# Shaping a nanobody against adenosylcobinamide kinase

Our target is adenosylcobinamide kinase from Eubacteriales, or possibly one domain of it. Every structure and outcome here is a computational prediction, with no experimental measurement behind it.

Target sequence: MILVTGGAFQGKKEYVIRQFGISTQEMTDGAECSWDELRQCRCLVHFHLFIKRMMEGGEDPSDLCEILMEENPDLIIVTNEVGYGIVPIERFEREYREKCGRICCEIAKEAEEVHRVICGIGQVIKRA

Starting nanobody: EVQLVESGGGLVQAGGSLRLSCVASGIDIEDDFLAWYRQPPGNERDWVATIVGEQIWYADSVKGRFTVSRDNAKNTLYLQMNSLEPEDTATYYCWDLAYDIWGQGTLVTVSS

Structure prediction before any mutation:
């Protein structure tokens, strides 16, 4: 499992194409994908939005790291950093930021590599 | 409120040592993915080291000279810097991946 993280609009998709030889057709969009697609895809983009969809639908995303390690352990996960800069007023948005951050931390702990991308330039900040 | 605060920076001669601290509040850092970064004057922030659980990784430029540790009882991340070189001059930051939060930084100046 590989985690690619960074701020919005930092060129993470382009980095994944260059670094791992992933085509755009091999990218599954977490904003729209099914559970079956998640379990089988080679690369998942917008992982933070998949988490958000689960929570909006009343599902608990807490076990996502365990599920993916069991069912798709070679997945390349691309996600935005969902920061704590300005604390949202709405309860859902606060819970989402907390849950998303914790799940990404669990994934980063289990991942064999963690890459952080800034302006199209990636740096490996964990290699097992 | 989540906050990271670095301290321990200062002026040191080449070959010297410093220990930096990053104290966290509003979170428990025990299970978090934490990193040290540094920003040399006029340059971009550069990755220094990562700790998650019991696993630690270092940038090649600091390996063997810098050591990361964590004291969970004090909720504090440390960076022990030995054999300092002028190229280590930078503002040092701690970062938490889960919250995407940075401290304000602490300046380290290494004189030749």

Numbering runs sequentially along each chain, without an antibody scheme. The nanobody's CDR3 lies against the target's E81–Y84 loop and the helix carrying E98 and C105. F33 in CDR1, much of CDR2 and framework residue W47 meet the target strand around I125.

Each step makes two replacements in the template, meaning the best design so far.

## CDR2 and its partners

Problem: Step 1 pairs E30K with W57F. E30 has no steady contact, while W57 rests on target K126, R127 and A128 and hydrogen-bonds to the R127 backbone. Is this favourable?

Solution: Yes, predicted binding improves, making this the template. F57 keeps the packing without the hydrogen bond, and K30 stays unengaged. The contacts don't explain the gain.

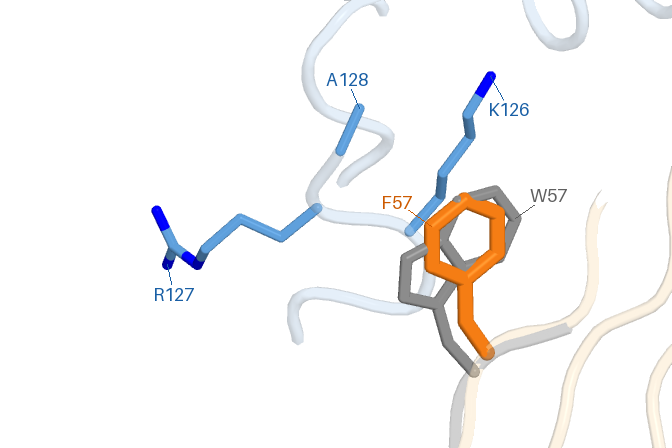
W57F beside target K126, R127 and A128, with the old side chain gray, the new one orange and target residues blue. Dashes in these pictures mark polar contacts in a single prediction; a bond that most other predictions lack is treated as absent in the text.

Problem: Step 2 tries V52I and D100N. V52 touches target K109 and K126, and D100 sits against the similarly charged target E81. What happens to the complex's strength?

Solution: It is predicted to rise, and both replacements carry forward. I52 keeps only K109, N100 packs on target E81 and G83, and binder W102 reaches target R116. Relieving charge repulsion plausibly helps, though neither replacement is tested alone.

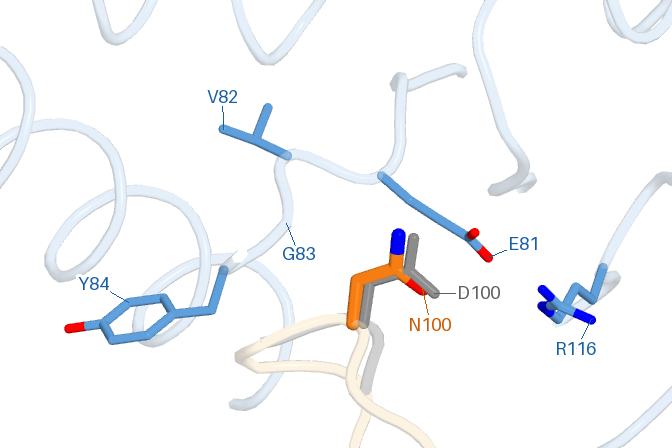
D100N with target E81, G83 and R116.

Problem: Step 3 brings T50V and I52L. T50 hydrogen-bonds to the backbone of target I125, and I52 leans on target K109. What is the consequence for binding?

Solution: Predicted binding is greatly reduced, and the model cannot place the nanobody reliably. Valine lacks threonine's hydroxyl, but leucine's different branching could also matter.

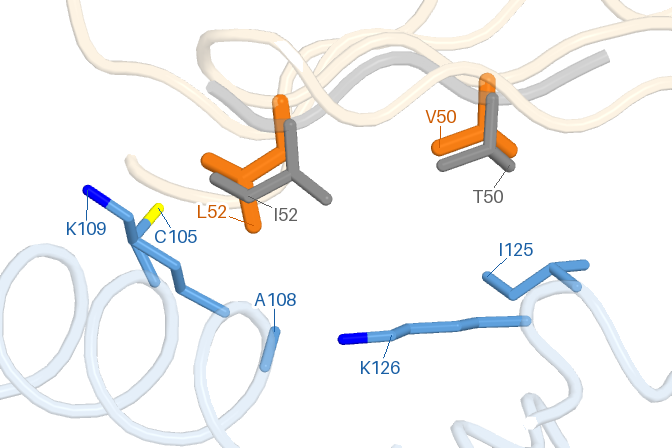
I52L and T50V near target K109 and I125.

## Along the helix and strand

Problem: Step 4 combines D31E and Y99D. D31 grazes target R102 and C105. Y99 packs and hydrogen-bonds with target E98 and Y84, the latter backbone to backbone. Should the hold loosen?

Solution: Yes, sharply, in the model. D99 keeps only the backbone bond, E31 has no steady partner, and binder D32 loses its salt bridge to target R102. Trading a ring for an acid near E98 is the likely problem.

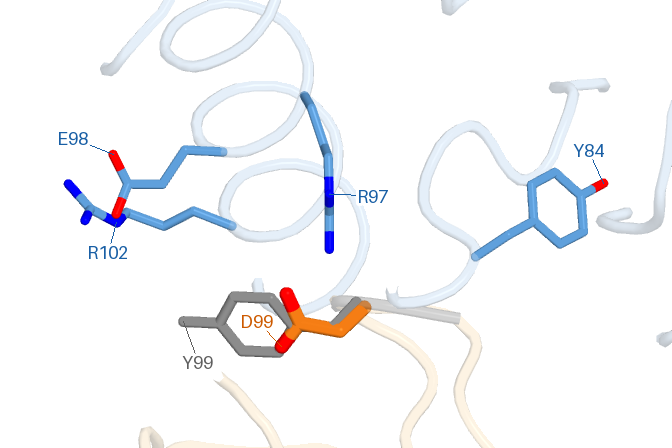
Y99D with target Y84, E98 and R102.

Problem: Step 5 makes F33I and F57Y. F33 nestles among target A108, V114, I125 and K126, while F57 spans target K126–A128. True or false: binding strengthens?

Solution: False; predicted binding is far weaker. I33 touches target C105 and A108 instead, and Y57 keeps only K126. Both positions give up strand contacts, so either could be responsible.

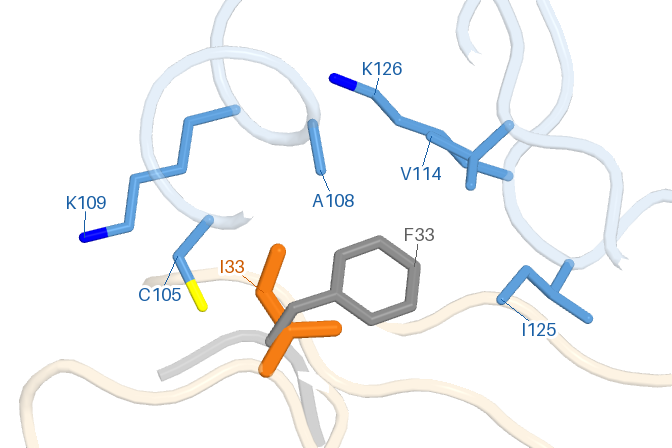
F33I among target C105, A108, V114 and I125.

Problem: Step 6 joins T50V to A98P. T50 bonds to the target's I125 backbone, and A98 sits against target G101. Is the change favourable?

Solution: No, it is predicted to be very unfavourable. V50 merely packs on I125, while P98 adds target C105. A second large loss with T50V suggests the hydroxyl matters, though proline may also strain CDR3.

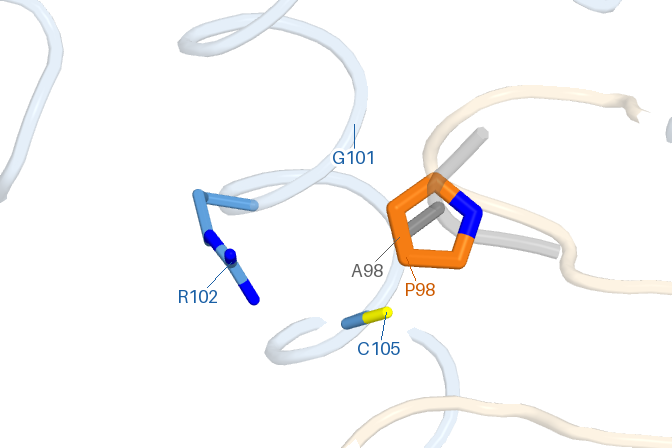
A98P beside target G101, R102 and C105.

Problem: Step 7 tests D32A and Q55E. D32 forms a salt bridge with target R102, and Q55 hydrogen-bonds to target K126 and the K109 backbone. What does this do to the complex?

Solution: It weakens the modelled complex. A32 only brushes target C105, and E55 forms a salt bridge with K126. That new pairing apparently cannot repay the lost bridge and backbone bond.

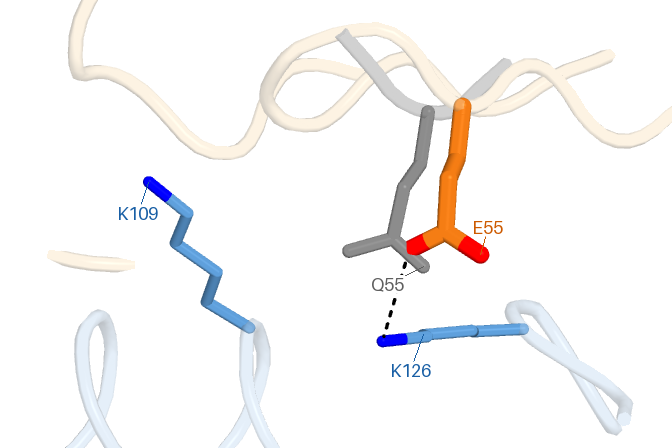
Q55E with target K109 and K126.

Problem: Step 8 introduces D32K and F57I. D32 pairs with target R102, and F57 covers target K126–A128. How does binding respond?

Solution: Predicted binding falls steeply. K32 just grazes target C105, and I57 retains only K126. Reversing the charge near R102 and losing reach along the strand may both hurt.

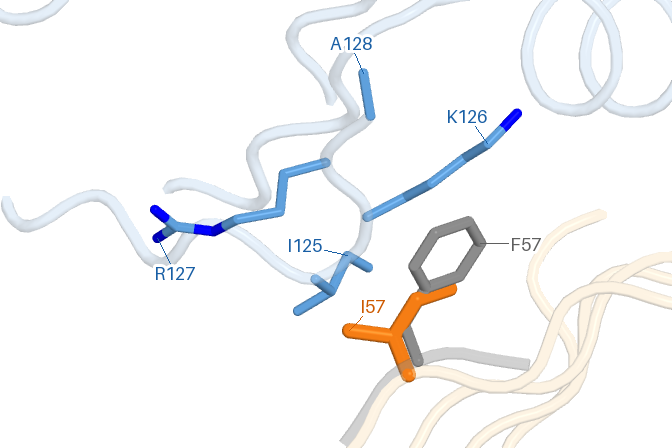
F57I beside target K126, R127 and A128.

Problem: Step 9 uses I52V and A98L. I52 contacts target K109, and A98 contacts target G101. Would you expect a looser hold?

Solution: Yes, the computed hold loosens. V52 regains target K126, and L98 adds target R102 and C105, but binder D32 and Q55 lose their polar links. The bigger side chain at 98 may nudge the nanobody out of place.

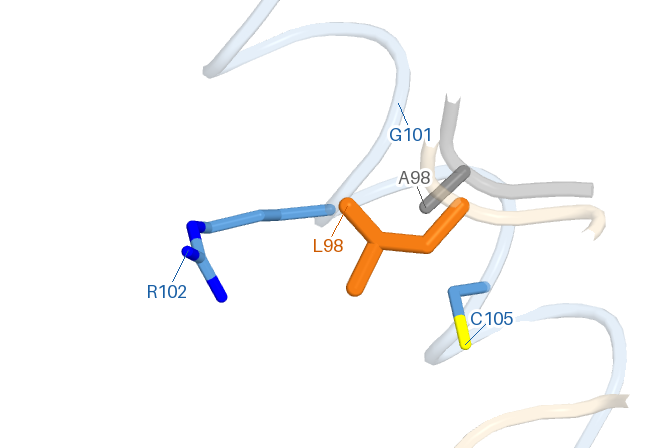
A98L against target G101, R102 and C105.

Problem: Step 10 offers F33H and Q55F. F33 packs around target V114 and I125, and Q55 bonds to target K109 and K126. True or false: binding improves?

Solution: False; the prediction is far worse, with no trustworthy arrangement of the complex. Histidine brings polarity to a greasy patch, and phenylalanine cannot make glutamine's hydrogen bonds. Either could be costly.

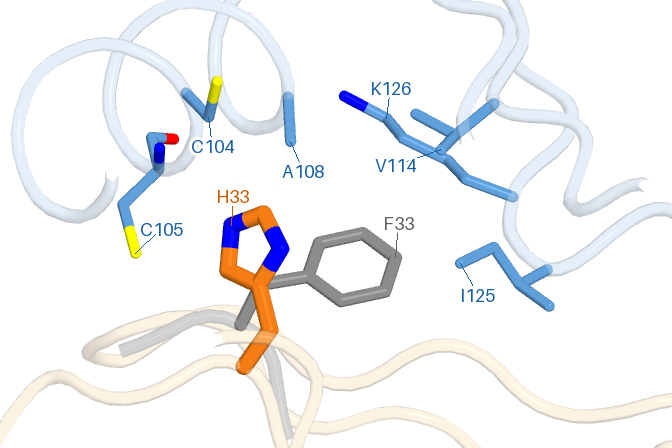
F33H near target A108, V114 and I125.

## CDR1 and the strand's end

Problem: Step 11 makes D28T and F57N. D28 has no lasting contact, and F57 lies over target K126–A128. Is this pair favourable?

Solution: Yes, the prediction improves, and this becomes the template. T28 stays unengaged, while N57 packs on K126 and hydrogen-bonds to the R127 backbone. Binder Y37 also bonds to target R116. A well-placed amide seems able to stand in for a ring at 57, although D28T may contribute.

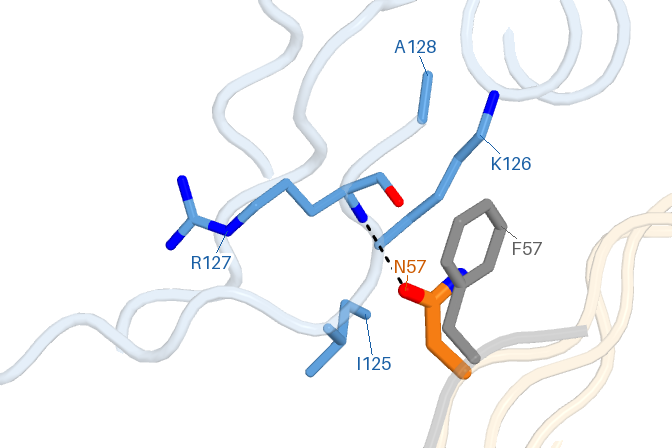
F57N with target K126, R127 and A128.

Problem: Step 12 pairs D31N with F33L. D31 skims target C105, and F33 touches target A108, V114, I125 and K126. What happens to binding strength?

Solution: Nothing notable is predicted, so the template stays. N31 still skims C105, and L33 keeps V114 and I125. Those two, both lost with I33, may be the essential partners.

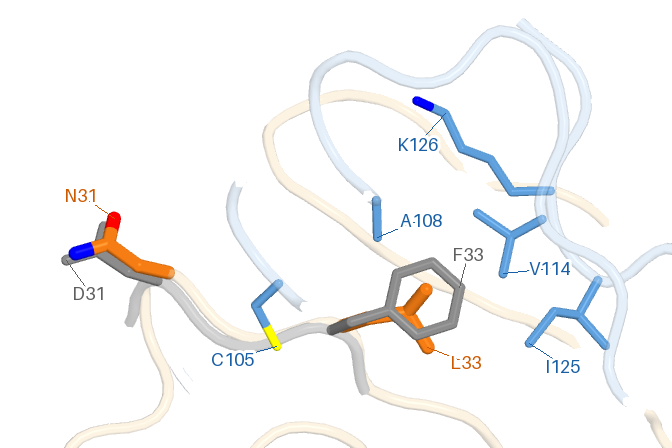
F33L and D31N near target C105, V114 and I125.

## Around CDR3

Problem: Step 13 combines I52T and Y99F. I52 now packs on target K109 and K126, while Y99 rests on target Y84 and hydrogen-bonds to target E98. What is the effect on binding?

Solution: Predicted binding is reduced. T52 loses K109, and F99 adds packing on target R102 but cannot bond to E98. The missing hydroxyl is one suspect, and the smaller residue at 52 is another.

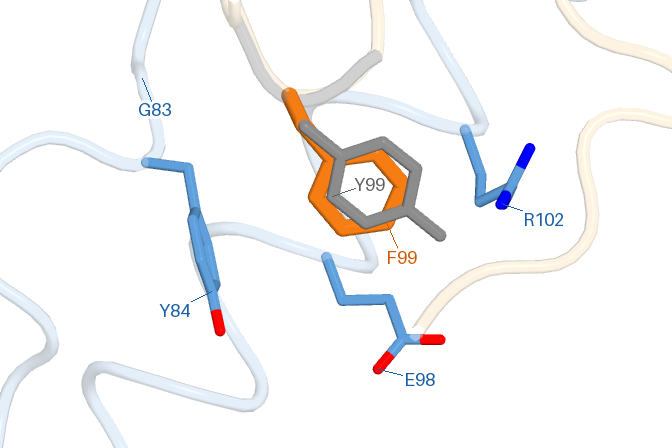
Y99F with target Y84, E98 and R102.

Problem: Step 14 tries L97I with Y99F. L97 lightly touches target T5, E81, C104, C105 and A108, and Y99 bonds to target E98. Should the grip slacken?

Solution: Yes, the modelled grip slackens. I97 only brushes target I125, and F99 spreads onto target G101, R102 and C105. The extra packing seemingly cannot offset the lost E98 bond and the shift at 97.

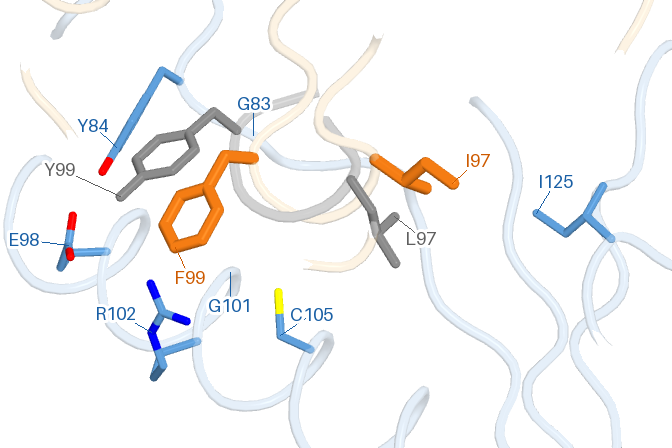
Y99F and L97I with target Y84, E98, C105 and I125.

Problem: Step 15 makes L97F and Y99R. L97 loosely meets target T5, C104 and C105, among others, while Y99 engages target Y84 and E98. True or false: binding strengthens?

Solution: False; computed binding weakens. F97 packs on T5, C104 and C105, and R99 forms a salt bridge with E98. However, R99 also approaches the positive target R102, and binder Q55 and N100 lose bonds to the target backbone, which may outweigh the gains.

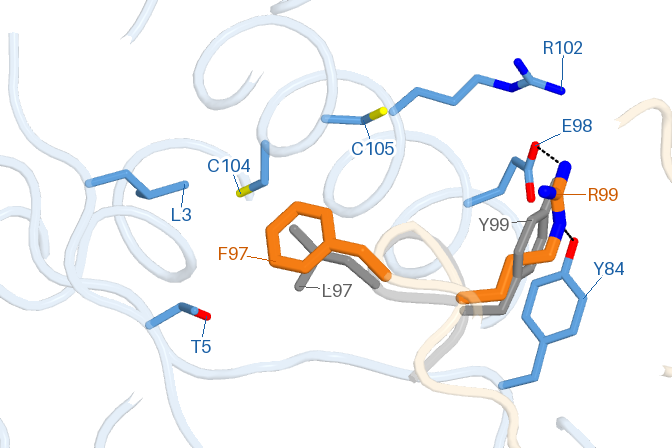
Y99R and L97F with target T5, E98, R102 and C105.

Problem: Step 16 tests L97R and Y99F. L97 skims a mostly nonpolar patch around target C104, and Y99 bonds to target E98. Is this favourable?

Solution: No, it is predicted to be strongly unfavourable, and no dependable pose emerges. The other Y99F variants lose less, which points to the long, charged arginine at 97.

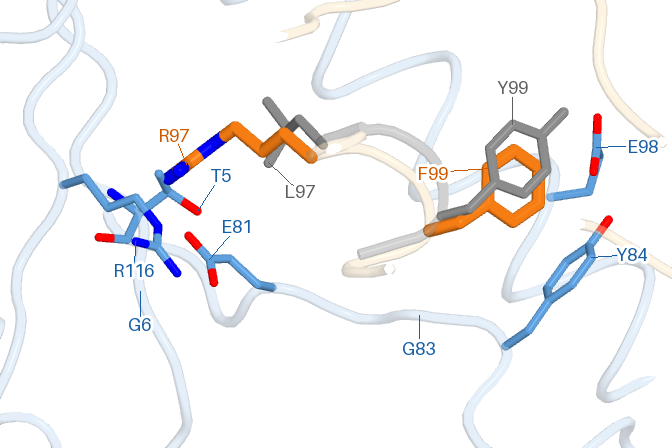
L97R and Y99F, laid onto the earlier design's pose, near target T5, E81, Y84 and E98.

Problem: Step 17 brings W95A and L97Q. W95 presses on target E81 and R116, and L97 grazes the target helix. What becomes of the complex?

Solution: It is predicted to weaken greatly. A95 has no steady contact, and Q97 only skims target E81, R116 and I125. Removing the big ring probably leaves a gap, though glutamine's polarity may add to the loss.

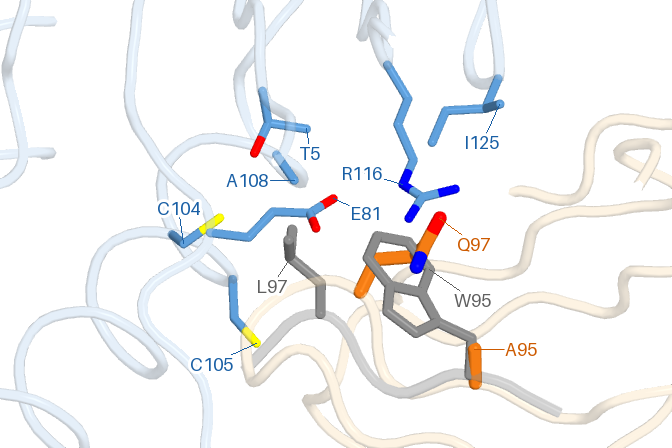
L97Q and W95A near target E81, R116 and I125.

## Across the helix and strand

Problem: Step 18 joins N57D and A98F. N57 touches target K126 and bonds to the R127 backbone, while A98 faces target G101. How does binding fare?

Solution: Predicted binding drops heavily. D57 keeps K126 but loses the backbone bond, perhaps because it lacks asparagine's hydrogen donor. F98 adds target C105, yet may crowd the helix.

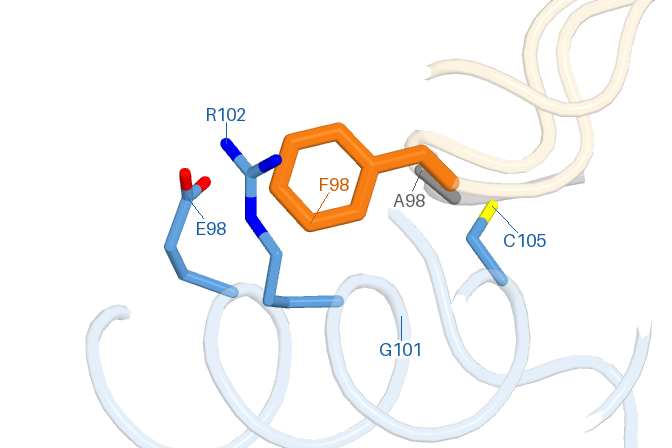
A98F beside target G101, R102 and C105.

Problem: Step 19 pairs F33L with Q55E. F33 sits among target A108, V114, I125 and K126, and Q55 bonds to target K109 and K126. Would the hold loosen?

Solution: No, the predicted hold is about the same, and the template stays. L33 again keeps V114 and I125, while E55 simply packs on K126. This tolerance hints that D32A drove the loss in step 7, though the template has since changed.

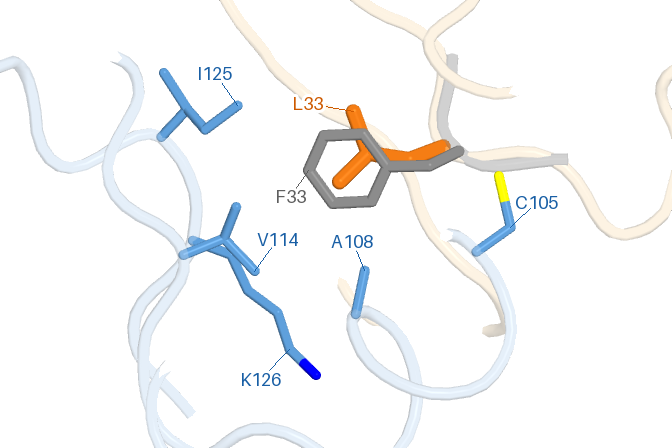
F33L with target A108, V114, I125 and K126.

## The whole interface

The best design comes from step 11. It differs from the start by D28T, E30K, V52I, W57N and D100N, and has a confidently modelled interface and far better predicted binding.

Final nanobody: EVQLVESGGGLVQAGGSLRLSCVASGITIKDDFLAWYRQPPGNERDWVATIIGEQINYADSVKGRFTVSRDNAKNTLYLQMNSLEPEDTATYYCWDLAYNIWGQGTLVTVSS

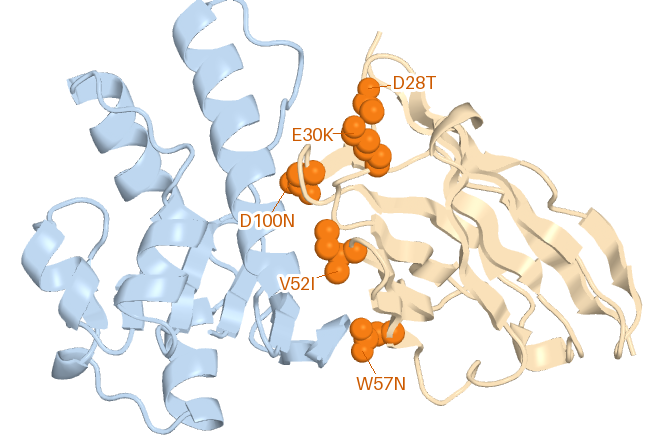
The final complex, with the target pale blue, the binder pale orange and side chains that differ from the start as orange spheres.

Because replacements come in pairs, each position's preference is an inference. Along the target strand, the predictions favor phenylalanine or leucine at binder position 33 to cover V114 and I125, threonine at 50 to bond to the I125 backbone, and isoleucine at 52 against K109. At 57 they favor a side chain that reaches R127, as asparagine does.

In CDR3, they favor tryptophan at 95 against target R116, leucine at 97, and little alanine at 98 facing target G101. Tyrosine at 99 links target Y84 and E98, and neutral asparagine at 100 suits the acidic target E81.

The predictions argue against removing the acid at binder position 32, adding bulk at 98, putting polar residues at 33 or 97, or placing a charge at 99. Extra packing is seldom enough when existing hydrogen bonds are lost.